Student: What surface does this nanobody cover on its target, the AP complex subunit sigma from Triparma?
Target: MIKAVLIINNHGLPRLQKYFSPLPPSHTPPTLTRHIFNSIASRPDSFCNYLNLHIEDWGDVKLIYRHYATLYFVFAVDSQESDLGILDLIQVFVESLDKCFCNVCELDLIFHSDKVHYVLDEIVSGGMVLETNISMVLESVREQGKLGKSSLRMGEGKQNDVYRR
Starting nanobody: EVQLQASGGGFVQPGGSLRLSCAASGSTLSSYSVGWFRQAPGKEREFVSAISAGDPSKSYYADSVKGRFTISRDNSKNTVYLQMNSLRAEDTATYYCAPINQYDDLDGLDYWGQGTQVTVSS

Backbone model:
């Protein structure tokens, strides 16, 4: 099971957070994000992109991650998930974002967080892999854009979710 | 952390132009996405423009300034610029620049610095 998916910048700030399991009472999203970041950011680049970590109420989890310039793409998963399978899934997610945003950057995640969440939701649902075909993901994102156009006003610098209610 | 200082404000007639500068002290600016924000008296601070750290072709503009303002960066001078053309009275505000990479919430920041005043009036 995938417990969480995070995108974290080089300063430990979240750009995307999706939790598929309840957080323990000792953690909030910020404290958990900080703990995850502190665990991966100090590691030399020569280390594998895999780390065991104990998180209260989640038990032993694997952090599987890739670092792309200013962003860490992190999956927290249990022992049922294949390490190689999750690394491939990170690649699918990054390539899907790259095609949606024409070379995705941190600003795209800030100003279009709803679209980033939609892309992730086409790939992972309920902690389980849903889709790995990038063409199918992109087709779904394009069709969603036709149905919910008002959220595309994000270029004004506010996090204006047209469905903010 | 990086500290940014905005400069280049002044008085200008409607239709005029100004170029604002945002310079870093103590750190290299090239690793930061930078945003321009403005606040008129009695109004909330609003987003104006932002430029990506890694890809200067990735920039964002508020609808109210799109087509009139251009954000750019020169990493060799450790500076981000905001070229403001076709200025209007409603562009009158104090302008601030901030490193976006360091903040969770663009609205909750207390250390925006002094900013630079832009006044557009006949």
């Amino acid at each position: 099971m995938i417990k969480a998916v995070l995108i974290i910048n080089n300063h430990g700030l979240p750009r995307l957070q999706k939790y598929f399991s309840p957080l323990p009472p000792s953690h909030t999203p910020p404290t958990l994000t900080r703990h995850i970041f502190n665990s991966i950011a100090s590691r030399p680049d020569s280390f594998c992109n895999y780390l065991n970590l104990h998180i209260e109420d989640w038990g032993d989890v694997k952090l599987i991650y890739r670092h792309y310039a200013t962003l860490y793409f992190v999956f927290a998963v249990d022992s049922q998930e294949s390490d190689l399978g999750i690394l491939d899934l990170i690649q699918v997610f990054v390539e899907s974002l790259d095609k949606c945003f024409c070379n995705v950057c941190e600003l795209d995640l800030i100003f279009h967080s709803d679209k980033v969440h939609y892309v992730l939701d086409e790939i992972v649902s309920g902690g389980m892999v849903l889709e790995t075909n990038i063409s199918m993901v992109l087709e779904s994102v394009r069709e969603q854009g036709k149905l919910g156009k008002s959220s595309l006003r994000m270029g004004e610098g506010k996090q204006n979710d047209v469905y903010r209610r | 952390e990086v500290q940014l200082q905005a400069s280049g404000g002044g008085f200008v007639q409607p239709g005029g132009s100004l170029r604002l500068s945002c310079a870093a002290s103590g750190s290299t600016l090239s690793s930061y996405s930078v945003g321009w924000f403005r606040q008129a008296p009695g109004k909330e601070r609003e987003f104006v423009s932002a430029i990506s750290a890694g890809d200067p072709s990735k920039s964002y503009y508020a609808d109210s300034v799109k087509g009139r303002f251009t954000i750019s960066r020169d990493n060799s001078k450790n500076t981000v610029y905001l070229q403001m053309n076709s200025l209007r009275a409603e562009d009158t505000a104090t302008y601030y620049c901030a490193p976006i990479n360091q903040y969770d919430d663009l609205d909750g920041l207390d250390y925006w610095g002094q900013g630079t005043q832009v006044t557009v009036s006949s």

Tutor: It covers helical residues L107, D108 and F111, and nearby N9, H11 and L13. Numbering is sequential along each chain; replaced residues are the binder's, and their contact partners the target's. Structures and effects alike are computed, not measured. Each mutant is compared with the template, the best design so far.

Student: What does A50G/N101D do? A50 in CDR2 rests on L107 and F111, and the backbone of N101 in CDR3 hydrogen-bonds to N9.

Tutor: Computed binding goes down. The binder shifts, G50 only grazes L107, and D101 keeps the bond but sits near like-charged E106. Losing alanine's methyl may weaken the hydrophobic contact.

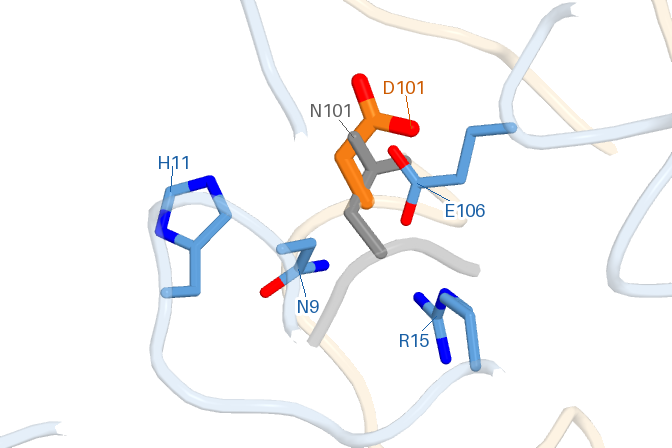
N101D near target N9, R15 and E106, with the old side chain gray, the new orange and target residues blue. Dashes in these pictures mark polar contacts in a single prediction; the text follows the consensus of the predictions, so the two can differ.

Student: And S52F/D104W? S52 skims C105 and L107, while D104 lies against L13.

Tutor: It is a predicted loss. No reliable pose emerges, so crowding by the two aromatic rings is only a guess.

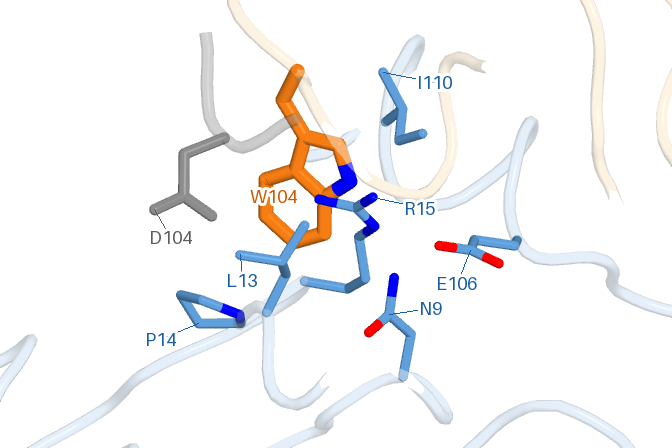
D104W overlaid on the template's pose, near target L13, P14 and R15.

Student: What about A53R/N101D? A53 has no steady partner, and N101 bonds to N9.

Tutor: The modelled interface improves, making this the template. In a shifted pose, R53 brushes T70 and D101's backbone bonds to both N9 and R15. Since N101D appears in both a loss and a gain, the accompanying replacement probably matters.

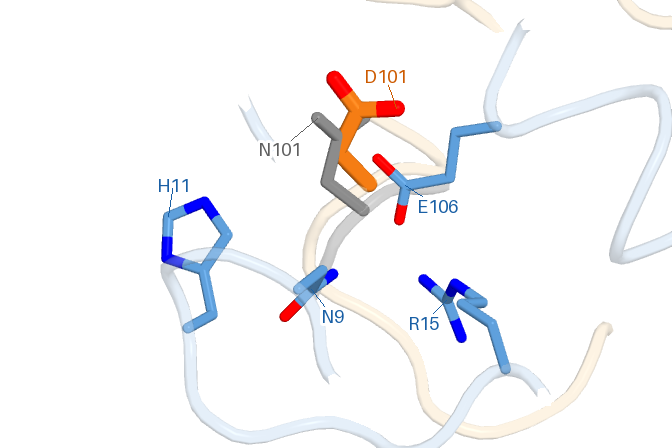
N101D beside target N9, H11, R15 and E106.

Student: Next is S33T/K58Y. S33 in CDR1 touches L107. K58 lies on C105, salt-bridges to D108 and bonds to the backbone of F101 and C102.

Tutor: Computed binding goes down sharply. The binder sits differently, with T33 scarcely reaching L107 and Y58 grazing C100, H112 and K115. Tyrosine probably cannot replace lysine's charged network.

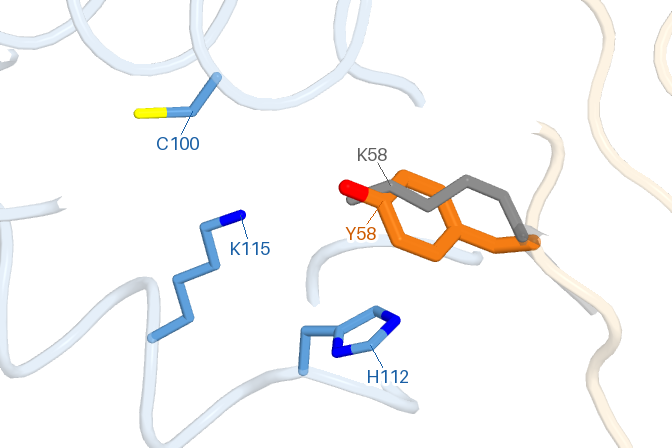
K58Y near target C100, H112 and K115, with the template overlaid on the new pose.

Student: How does Q102L/D107G fare? Q102 rests on H11, and binder D107 has no regular contact.

Tutor: It is predicted to be beneficial, and both replacements carry forward. The pose shifts, but L102 still meets H11 and G107 has no partner, so the contacts leave the gain unexplained. Leucine may suit the histidine ring, or glycine may relax the loop.

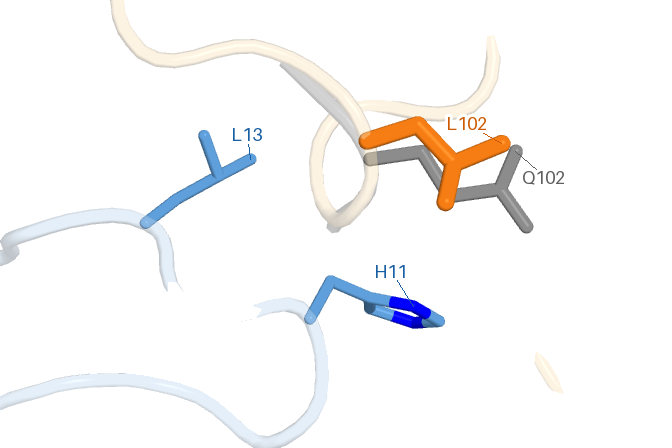
Q102L beside target H11 and L13.

Student: And I100W/Y103S? Both old residues now bond to R15 through their backbones, and I100 touches L107.

Tutor: The modelled interface deteriorates. W100 reaches L107, I110 and F111, but both R15 bonds disappear, and binder L106 leaves F111. The bulky ring may push CDR3 out of position.

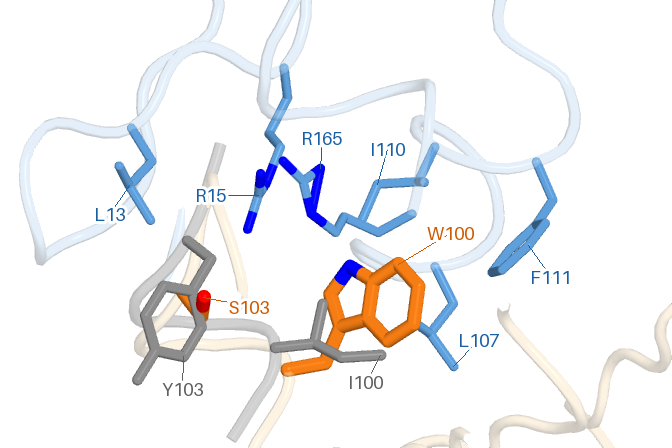
I100W/Y103S among target R15, L107, I110 and F111.

Student: What of K58L/D104Y? K58 holds D108, C105 and the backbone of F101 and N103; D104 skims L13, P14 and R15.

Tutor: The predicted loss is large, with no dependable pose. Leucine can form neither lysine's salt bridge nor its side-chain hydrogen bonds, a likely cost, though Y104 may contribute.

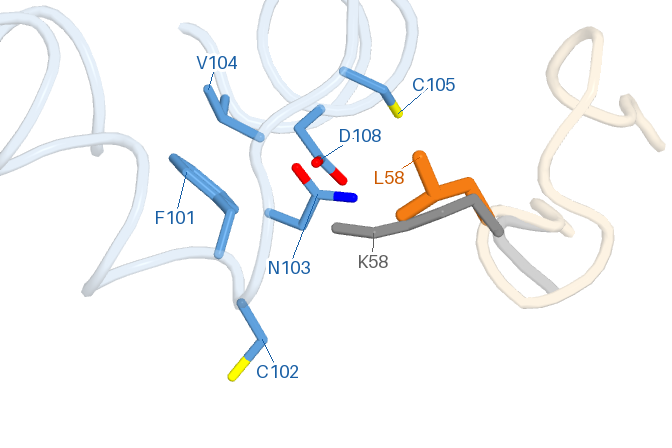
K58L overlaid on the template's pose, near target F101, N103, C105 and D108.

Student: Then I51F/R53Y/D104E? I51 grazes L107, R53 rests on T70, and D104 lightly touches L13, P14 and R15.

Tutor: This is predicted to be strongly deleterious. F51 and Y53 keep those contacts, E104 settles on P14, and binder K58 loses its packing against D108. Such modest changes hardly explain the drop.

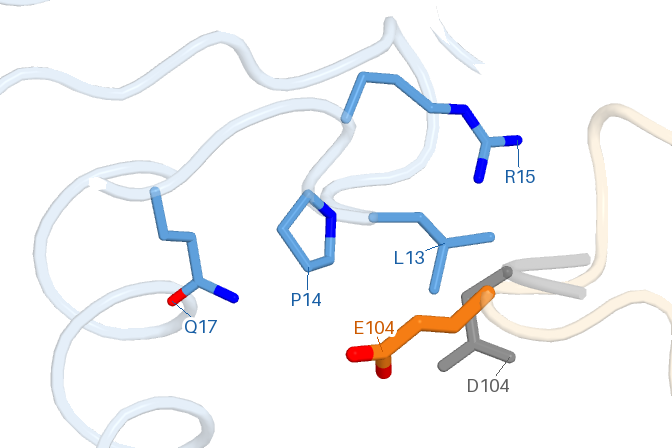
D104E beside target L13, P14, R15 and Q17.

Student: What happens with D101N/L106G? D101 bonds to N9 near E106, and binder L106 lies against I110 and F111.

Tutor: Computed binding goes down steeply. N101 bonds to N9 and R15, G106 just reaches R165, and the shifted framework meets Y163 and R164. With those backbone bonds in place, losing leucine's hydrophobic contact seems the likelier cause.

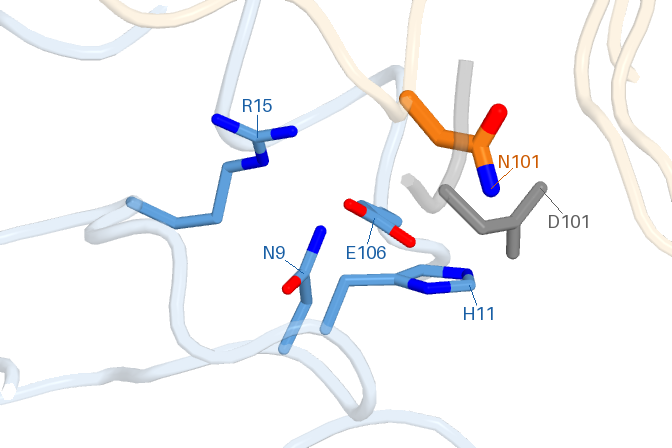
D101N near target N9, H11, R15 and E106.

Student: And A50Y/L106P? A50 touches F111, as does binder L106, which also meets I110.

Tutor: The modelled interface deteriorates greatly. Y50 meets L107 and P106 grazes L13, while binder S52, R53 and K58 lose packing contacts. Tyrosine may wedge CDR2 away, and proline may distort CDR3.

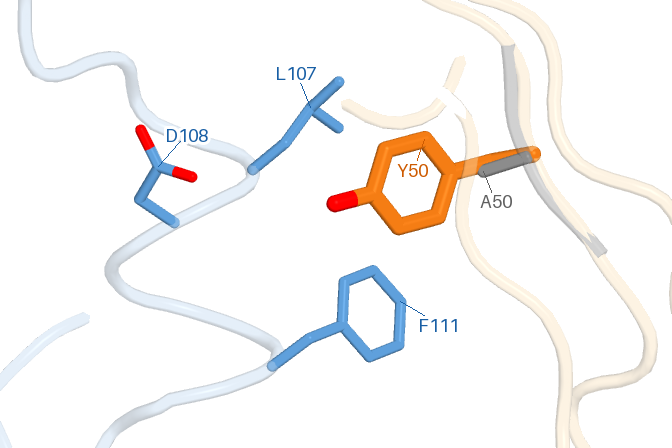
A50Y near target L107, D108 and F111, with the template overlaid on the new pose.

Student: How about D101E/Y103A? Their backbones bond to N9 and R15, respectively.

Tutor: It is predicted to be neutral, and the template stays. Both bonds survive, and E101 remains near E106. Main-chain bonding needs no particular side chain, which may explain the tolerance.

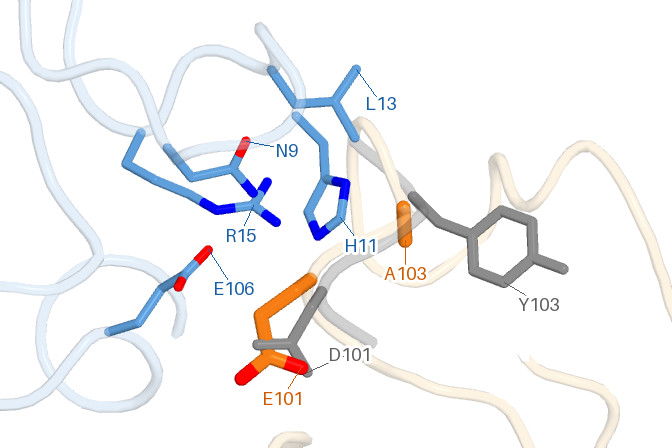
D101E/Y103A beside target N9, R15 and E106.

Student: What does S33N/D104R/D105N do? S33 touches L107, D104 skims L13, P14 and R15, and D105 has no steady partner.

Tutor: It brings a predicted gain and becomes the template. The pose shifts, and N33 keeps L107 while adding a hydrogen bond to E106. R104 lies on P14 and P30 and bonds to R15 through its backbone; N105 brushes R165. The added bonds plausibly help, but no replacement is isolated.

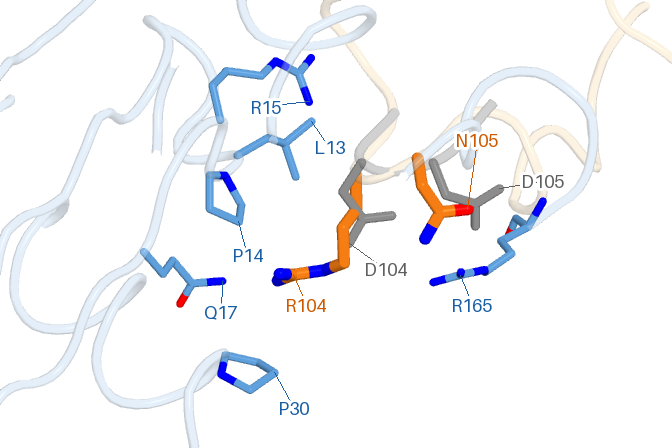
D104R/D105N near target P14, R15, P30 and R165.

Student: And R104P/N105D, given those contacts with P14, P30, R15 and R165?

Tutor: Computed binding is essentially unchanged, so the template stands. P104 rests on L13 and keeps the R15 bond, while D105 has no regular partner. The backbone bond may matter more than arginine itself.

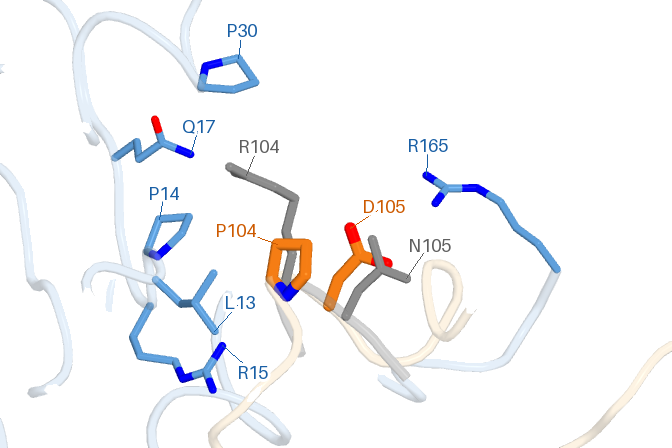
R104P/N105D near target L13, P14, R15 and P30.

Student: What about A50N/L102K? A50 sits against L107 and F111, and L102 against H11.

Tutor: A large predicted loss follows, and the binder has no trustworthy placement. Asparagine may fit poorly against the hydrophobic helix, and lysine may be unwelcome near R15.

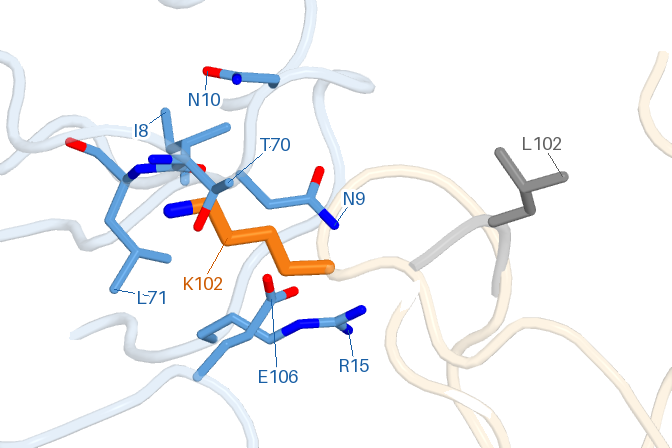
L102K overlaid on the template's pose, near target N9, R15 and E106.

Student: And N33H/L102I/L106S? N33 bonds to E106 and touches L107, L102 meets H11, and binder L106 now rests on V162.

Tutor: The modelled interface deteriorates badly. H33 keeps L107 and I102 keeps H11, but the E106 bond vanishes and S106 has no steady contact. Binder R53 and R104 also lose their packing. The missing bond and leucine could both contribute.

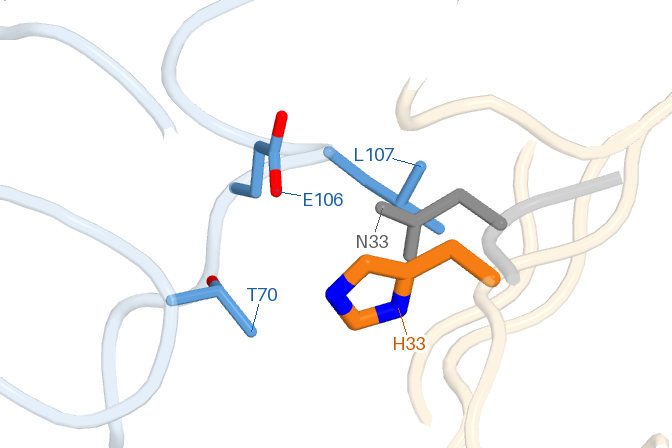
N33H beside target T70, E106 and L107.

Student: Which design is best overall, and what does this target want?

Tutor: The best carries S33N/A53R/N101D/Q102L/D104R/D105N/D107G, a large predicted gain over the start, with a confidently modelled interface.
Final nanobody: EVQLQASGGGFVQPGGSLRLSCAASGSTLSSYNVGWFRQAPGKEREFVSAISRGDPSKSYYADSVKGRFTISRDNSKNTVYLQMNSLRAEDTATYYCAPIDLYRNLGGLDYWGQGTQVTVSS

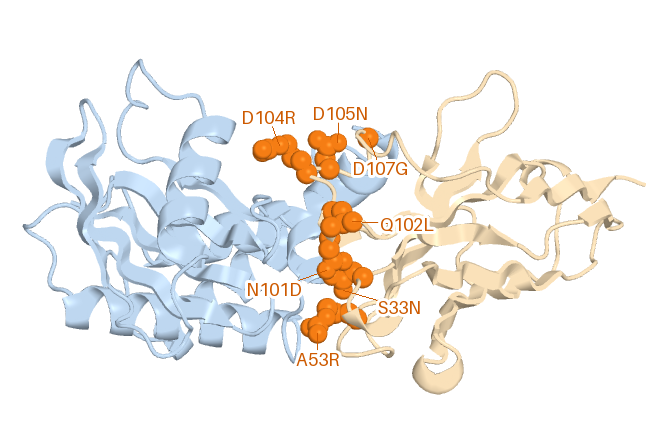
The final complex, with the target pale blue, the binder pale orange and side chains that differ from the start as orange spheres.

Tutor: The predictions favor covering target L107 and F111 with binder F47, Y60, I100 and a small A50. They favor K58 for pairing with D108 and the neighboring backbone, N33 for bonding to E106, and leucines at 102 and 106 against H11 and V162. CDR3 should keep its backbone bonds to N9 and R15, while side chains at 101, 103 and 104 have some latitude. Although replacements always come in groups, the predictions argue against losing K58 or L106, changing A50, and adding aromatic bulk to CDR2 or position 100.